Biochemist: A binder must pay for stripping water from a largely helical surface where charged and greasy side chains sit together. The target is a VapC family toxin from a Verrucomicrobiaceae type II toxin-antitoxin system.

Its sequence is: MILLDTDHISALQADGGAARDHLLRKMDASEDQDFAVTVISLEEQMRGWLAEIHGELDFTRQVGGYERLAGLTSFYSHWAVVGYTTKAASQTIQLKKAKVRIGTMDLKIASIAKSLNVLLLTANEKDFGQVPGLRRENWLR

The starting nanobody is: QVQLVESGGGLVQAEGSLRLSCLVSGDSSNILFMGWYRQAPGKQREFVARIFGTGTTRYADSVRGRFTISKDNSKKTLYLQMGSLQPEDTAVYYCRLTIGRSYWGQGTQVTVSS

Folding the sequences together gives this model.
Amino acid sequence: MILLDTDHISALQADGGAARDHLLRKMDASEDQDFAVTVISLEEQMRGWLAEIHGELDFTRQVGGYERLAGLTSFYSHWAVVGYTTKAASQTIQLKKAKVRIGTMDLKIASIAKSLNVLLLTANEKDFGQVPGLRRENWLR
Amino acid sequence: QVQLVESGGGLVQAEGSLRLSCLVSGDSSNILFMGWYRQAPGKQREFVARIFGTGTTRYADSVRGRFTISKDNSKKTLYLQMGSLQPEDTAVYYCRLTIGRSYWGQGTQVTVSS
Repeated sequence: MILLDTDHISALQADGGAARDHLLRKMDASEDQDFAVTVISLEEQMRGWLAEIHGELDFTRQVGGYERLAGLTSFYSHWAVVGYTTKAASQTIQLKKAKVRIGTMDLKIASIAKSLNVLLLTANEKDFGQVPGLRRENWLR
Repeated sequence: QVQLVESGGGLVQAEGSLRLSCLVSGDSSNILFMGWYRQAPGKQREFVARIFGTGTTRYADSVRGRFTISKDNSKKTLYLQMGSLQPEDTAVYYCRLTIGRSYWGQGTQVTVSS
């Protein structure tokens, strides 16, 4: 199993581009074809669209934000979505005790990946590089 | 739900041609890959050809130059044009569609006689 961070999911959702094409080529060439996402990435994308919708004063301009929010249900229905388990929560506690200073959502994604002992695909080396024993790669470049 | 139905298989003589079709039905937005795999009797299922959502194609070395993968988005159909067929191409051919998880068709038999 290989887990995608939110930046890799966003690249797949884009209409095109070099990062998307590179990611697709790497996914095609991978020996492991069991790709999954976390419920944390779903939460992050929902929060992003909710913030955009609520920041828009013109009700007519909110239409696009709600279309994107509804589109998340279709996108994620085609993925294995990995939950935040008790084992992942224990990893989160251990990382906080080890003074790993990254955002709470990233900490939970890292905790899920560590609890399953799987590869995480992320372009955020700065934050995830601080997590001890996390296997990670960047397939956007 | 996504369903894949292969057709166009059959019996053909060596050096002949066949065109396989795979009709995609159900929710098929955001397709990452579509492709063809084959399984000969007593062998493992092997990669044949793949087409990305971008239109870029990839082929197994054993079929390169003889087979052409294509799609028609308006008909929601994936194709495999097979030329210069050899007895070694005899297999069940499977359509695969990847959105996040993969979906497989039932397979269509291709038999190449010498």

Structural biologist: All structures and outcomes here are computed, so experiments might show something different. Numbering runs sequentially along each chain, without an antibody scheme. The baseline is the best design so far.

Biochemist: I'm considering ordering p.Phe52Leu with p.Gly100Ser. Does it bind better or worse than the start?

Structural biologist: Worse; predicted binding drops. Neither the start nor this CDR2 and CDR3 variant has a reliable placement on the target, so contacts can't explain why.

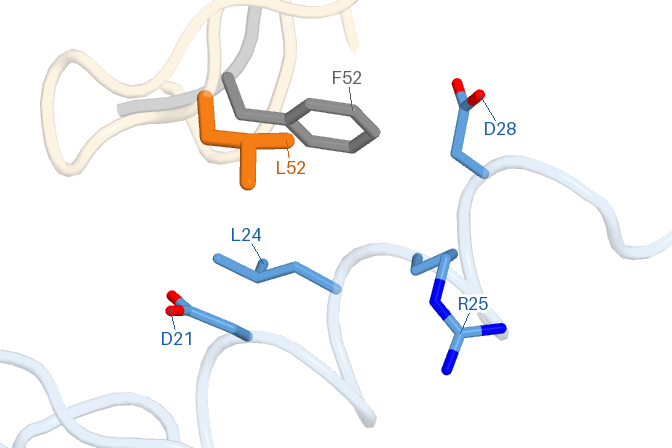
Binder mutation p.Phe52Leu, old side chain gray and new orange, with target Asp21, Leu24, Arg25 and Asp28 in blue. Only one of the repeated predictions is pictured each time, with dashes for its possible hydrogen bonds; the text counts only contacts that most of the models share.

Biochemist: Tighter or looser after p.Arg101Leu with p.Tyr103His?

Structural biologist: Looser, as modelled. Both sit in CDR3, but the binding arrangement remains too uncertain to interpret. The start stays the baseline.

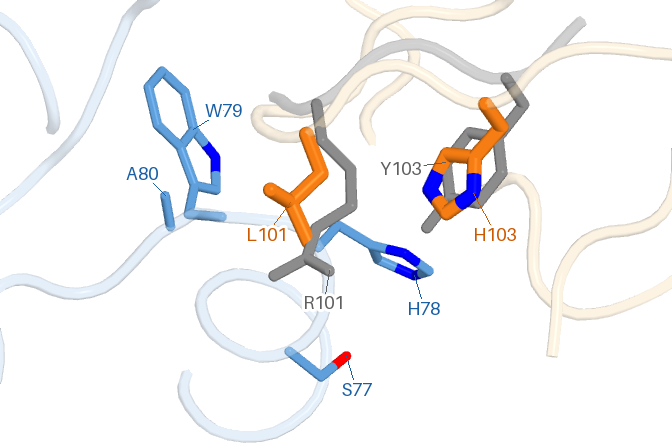
Mutations p.Arg101Leu and p.Tyr103His, with target Ser77 through Ala80.

Biochemist: Does binding get worse or better with p.Phe52Leu and p.Thr54Tyr?

Structural biologist: Better, the predictions say, and the nanobody now has a credible placement. In CDR2, Leu52 rests against target Asp28, while Tyr54 lies against target Asp21 and Leu24 and hydrogen-bonds to Arg25. A ring with a hydroxyl plausibly suits this mixed patch, but neither mutation is isolated. Both enter the baseline.

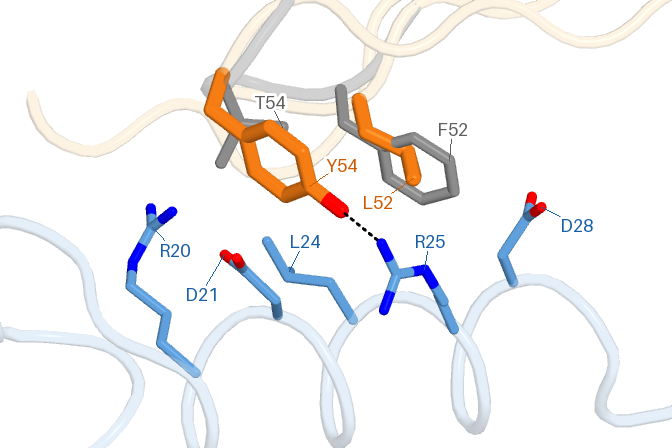
Mutations p.Phe52Leu and p.Thr54Tyr, with target Asp21, Leu24, Arg25 and Asp28.

Biochemist: Would ordering p.Gly100Pro get me a better or worse binder?

Structural biologist: Much worse; predicted binding drops sharply. Gly100 in CDR3 only grazes target His78 and Trp79, yet proline leaves no dependable placement. The loop may need glycine's backbone freedom.

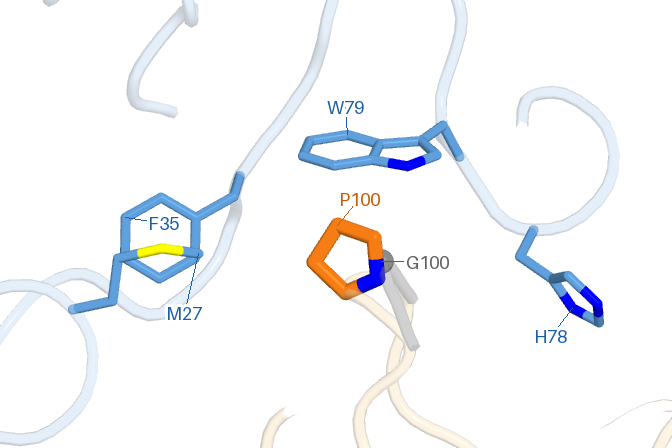
Mutation p.Gly100Pro, with target Met27, Phe35, His78 and Trp79.

Biochemist: Tighter or looser after p.Ile99Leu?

Structural biologist: Tighter, by prediction, so it is kept. This CDR3 residue still meets target His78 and adds a backbone hydrogen bond to Trp79, although binder Asp27 loses its backbone bond to His78. Moving the side chain's branch outward may let the main chain settle better.

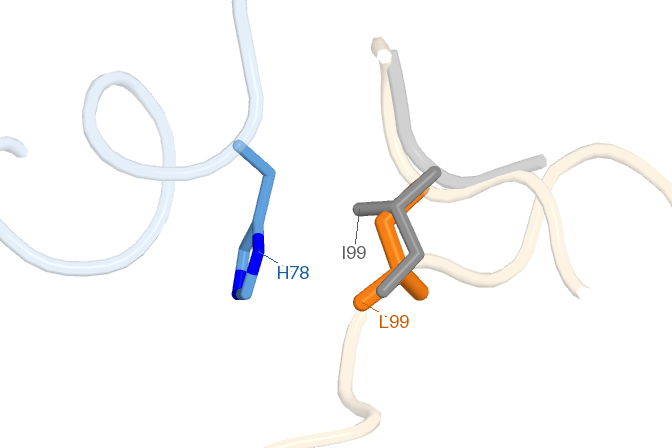
Mutation p.Ile99Leu, with target His78.

Biochemist: Can you tell me how binding fares with p.Asp27Glu and p.Phe33Leu?

Structural biologist: Worse, the modelling suggests. In CDR1, Glu27 keeps the hydrogen bonds to target Ser74 and His78. However, Phe33 covers target Leu24, Met27 and Asp28, whereas leucine just brushes Asp28. Binder Arg96 gains a salt bridge to Asp28 as Arg58 loses one, and target Trp79 loses packing from binder Leu32 and a hydrogen bond from Arg101. The missing ring may matter, though either mutation could be responsible.

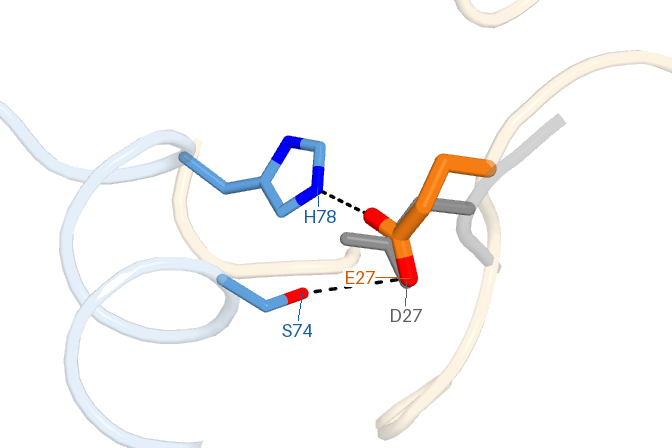
Mutation p.Asp27Glu, with target Ser74 and His78.

Biochemist: Suppose I order p.Leu32Phe with p.Leu99Tyr. Better or worse than the baseline?

Structural biologist: Worse; expected binding falls. Phe32 in CDR1 reaches the same target residues as leucine: Leu12, Leu24 and Trp79. Tyr99 stays against target His78 but loses the backbone bond to Trp79, while binder Gly100 gains one with His78. The larger rings seem to add bulk without finding new partners.

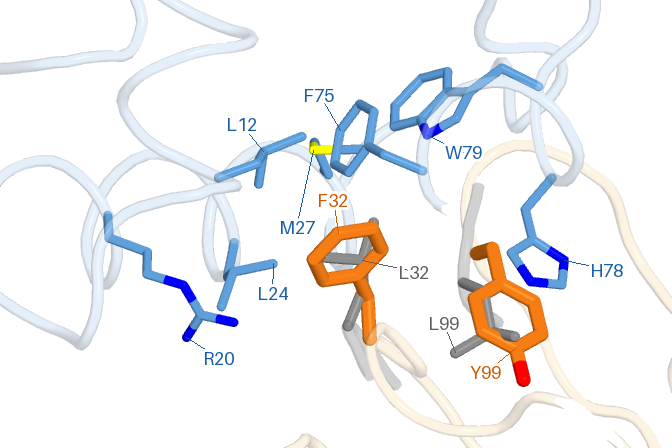
Mutations p.Leu32Phe and p.Leu99Tyr, with target Leu12, Leu24, His78 and Trp79.

Biochemist: Tighter or looser with p.Arg58Tyr?

Structural biologist: Looser, as computed. Arg58 in CDR2 forms a salt bridge with target Asp28, which tyrosine hardly reaches. Losing that charge pairing is the likely cost.

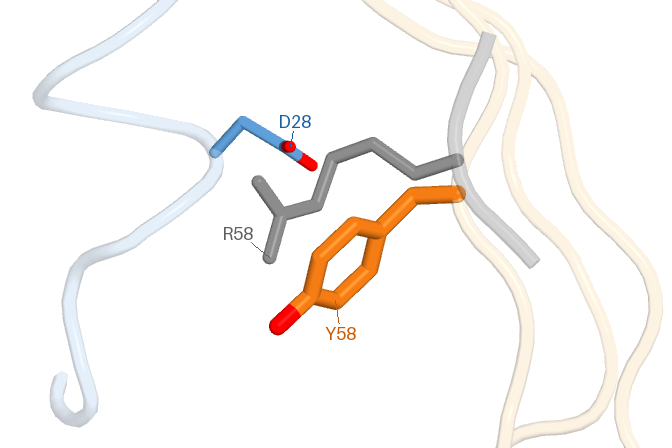
Mutation p.Arg58Tyr, with target Asp28.

Biochemist: Does binding get worse or better with p.Arg101Leu alone?

Structural biologist: Better, in the predictions, and it joins the baseline. Leucine gives up arginine's hydrogen bonds to the backbone of target Ser77 and Trp79, but still nestles against His78 and Trp79 and keeps the main-chain bond with His78. Binder Asp27 also regains its backbone bond to His78. A compact hydrophobic group may be cheaper than a charge to bury beside those rings.

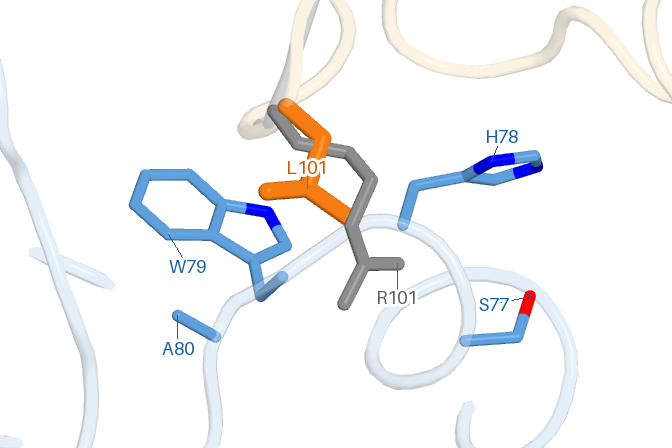
Mutation p.Arg101Leu, with target Ser77 through Ala80.

Biochemist: I'm weighing an order for p.Thr56Glu. Better or worse?

Structural biologist: Much better; predicted binding improves greatly, and the mutation is kept. Thr56 in CDR2 has no lasting target contact, whereas glutamate forms a salt bridge with target Arg25. Its extra reach and negative charge apparently suit that partner.

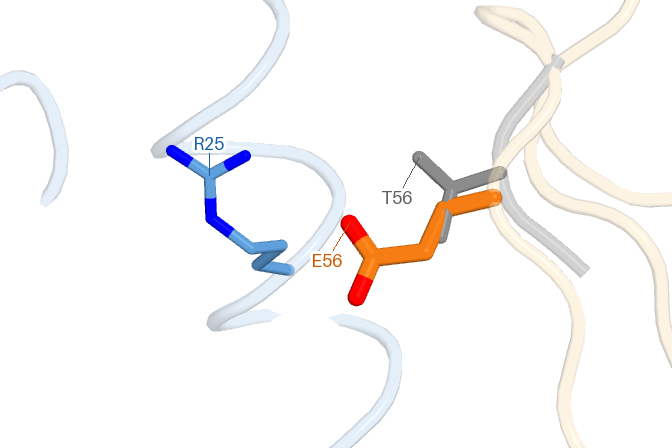
Mutation p.Thr56Glu, with target Arg25.

Biochemist: Tighter or looser after p.Gly100Ser with p.Tyr103His?

Structural biologist: Far looser, by prediction. In the baseline, Gly100 skims target His78 and Trp79, and Tyr103 hydrogen-bonds to His78. This design has no trustworthy placement. A stiffer loop or the missing tyrosine hydroxyl could be responsible.

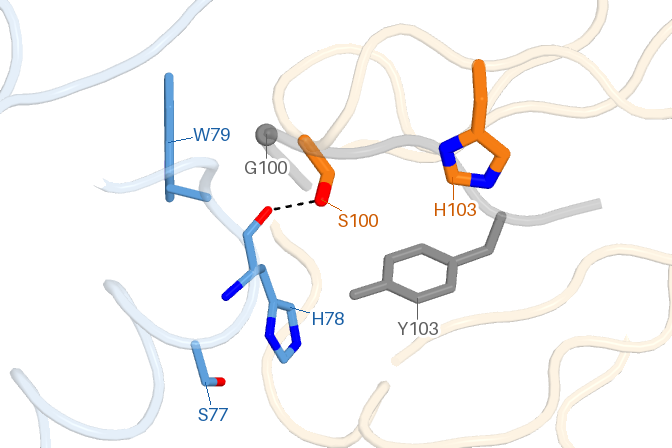
Mutations p.Gly100Ser and p.Tyr103His, with target Ser77, His78 and Trp79.

Biochemist: Is binding worse or better with p.Leu99His and p.Leu101Gln?

Structural biologist: Much worse, as modelled. Both positions still touch target His78, but both let go of Trp79: position 99 loses its backbone bond and 101 its packing. Binder Asp27 gains contact with His78. Polar replacements probably suit this aromatic patch less well than the leucines.

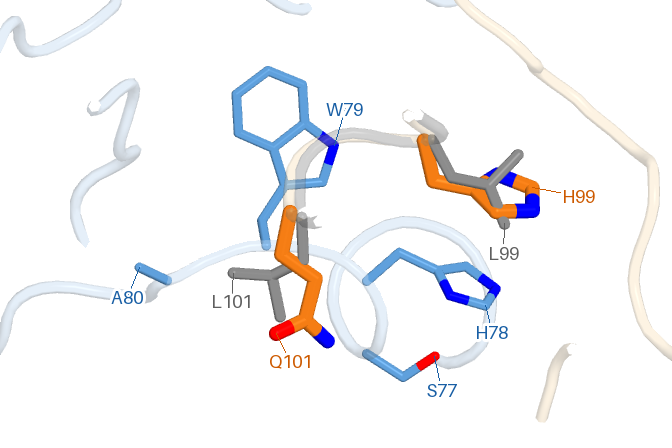
Mutations p.Leu99His and p.Leu101Gln, with target Ser77 through Ala80.

Biochemist: If I order p.Leu52Arg, do I get better or worse binding?

Structural biologist: Far worse; predicted binding falls steeply. Leucine sits against target Leu24 and Asp28. Arginine contacts Leu24 and Arg25 and forms a salt bridge with Asp28. Binder Arg50 and Tyr103 gain packing too, but Tyr54 loses its hydrogen bond to target Arg25. Crowding another positive charge beside Arg25 may outweigh the gains.

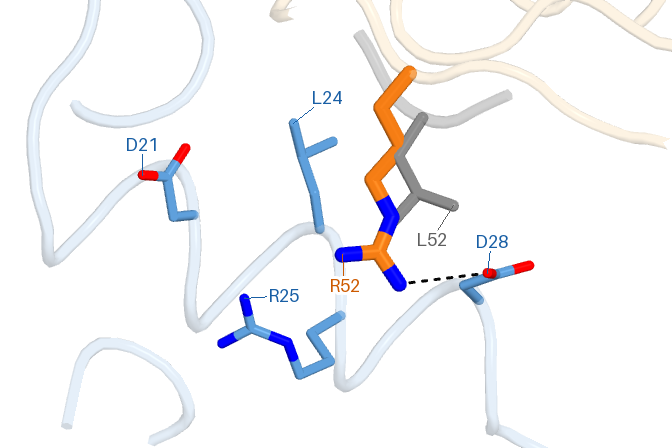
Mutation p.Leu52Arg, with target Asp21, Leu24, Arg25 and Asp28.

Biochemist: Tighter or looser after p.Leu101Pro?

Structural biologist: Much looser, as computed, with no convincing placement. Leu101 lies against target His78 and Trp79 and shares a main-chain hydrogen bond with His78. Proline lacks an amide hydrogen and restricts the backbone, which could disrupt that pairing.

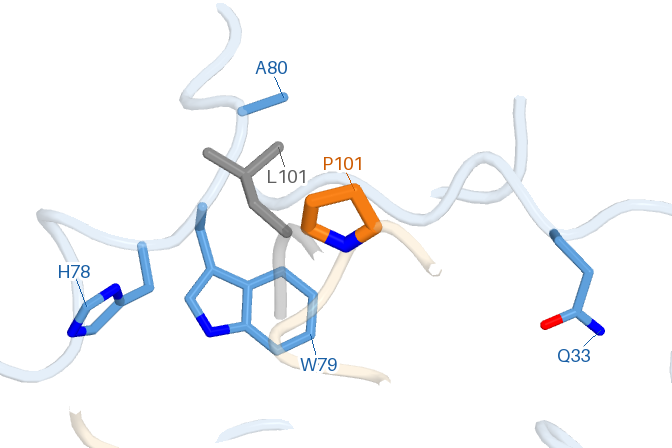
Mutation p.Leu101Pro, with target Gln33, His78, Trp79 and Ala80.

Biochemist: Does binding get worse or better with p.Asn30Tyr and p.Tyr54Asn?

Structural biologist: Better, the predictions indicate, and both carry forward. In CDR1, Tyr30 keeps asparagine's contact with target Phe75 and extends to Gln13. Asn54 stays against target Asp21 and Leu24, hydrogen-bonding to Asp21 instead of Arg25, while binder Glu56 now also leans on Arg25. The benefit could come from either mutation or both.

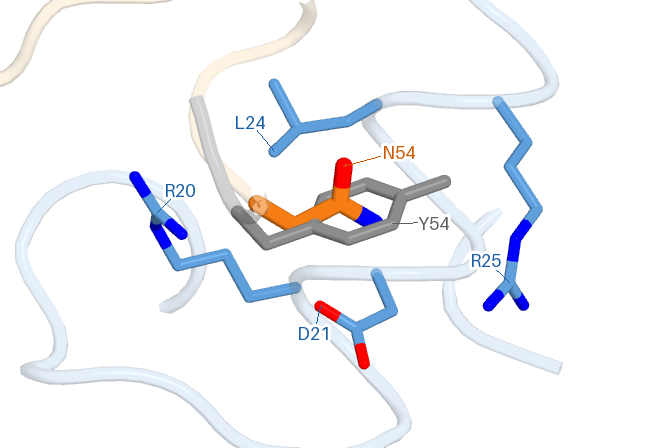
Mutation p.Tyr54Asn, with target Arg20, Asp21, Leu24 and Arg25.

Biochemist: I might order p.Arg58Asn with p.Gly100Ile. Better or worse than the baseline?

Structural biologist: Much worse; predicted binding drops heavily, and the placement becomes uncertain. Asparagine cannot replace Arg58's salt bridge to target Asp28, and isoleucine adds bulk where Gly100 passes lightly over target His78 and Trp79. Either could do the damage.

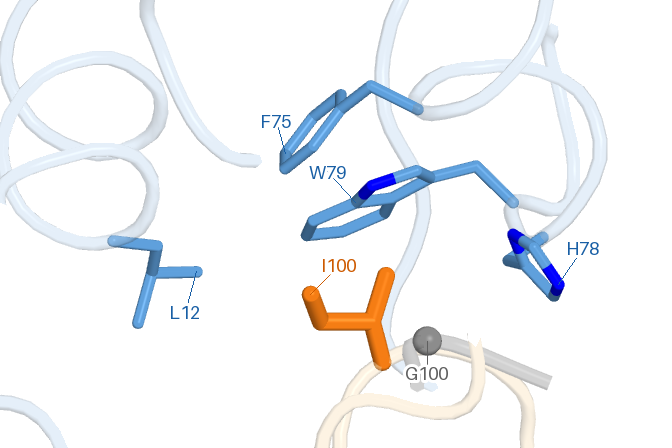
Mutation p.Gly100Ile, with target Leu12, Phe75, His78 and Trp79.

Biochemist: Which design is best overall?

Structural biologist: The one carrying p.Asn30Tyr, p.Phe52Leu, p.Thr54Asn, p.Thr56Glu, p.Ile99Leu and p.Arg101Leu. It is predicted to bind far better than the start, with a confidently modelled interface.

Its sequence is: QVQLVESGGGLVQAEGSLRLSCLVSGDSSYILFMGWYRQAPGKQREFVARILGNGETRYADSVRGRFTISKDNSKKTLYLQMGSLQPEDTAVYYCRLTLGLSYWGQGTQVTVSS

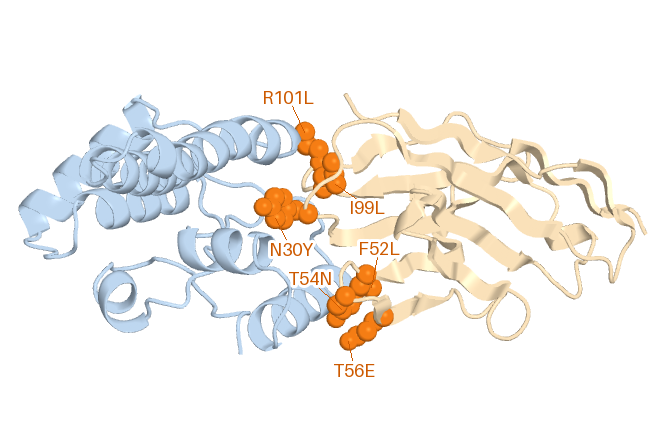
The whole final complex, target pale blue and binder pale orange, with side chains that differ from the start as orange spheres.

Biochemist: So what does this target want from a binder?

Structural biologist: The predictions favor matched charges in CDR2: Glu56 for target Arg25, and Arg50 and Arg58 for target Asp28. Alongside them, neutral Leu52 and Asn54 cover target Leu24, with Asn54 also bonding to target Asp21.

In CDR1, they favor Tyr30, Leu32 and Phe33 over the target's hydrophobic residues, with Asp27 bonding to target Ser74 and His78. In CDR3, they favor leucines at 99 and 101 for packing and backbone bonds around target His78 and Trp79, glycine between them, and Tyr103 as a hydrogen-bond partner for His78. Several of these preferences rest only on paired mutations, and Arg50's on contacts alone.

They argue against proline at binder position 100 or 101, arginine at 52 and losing the charge at 58. With less certainty about individual causes, they also discourage other side chains at 100, a smaller one at 33, aromatics at 32 and 99, and polar replacements for the CDR3 leucines.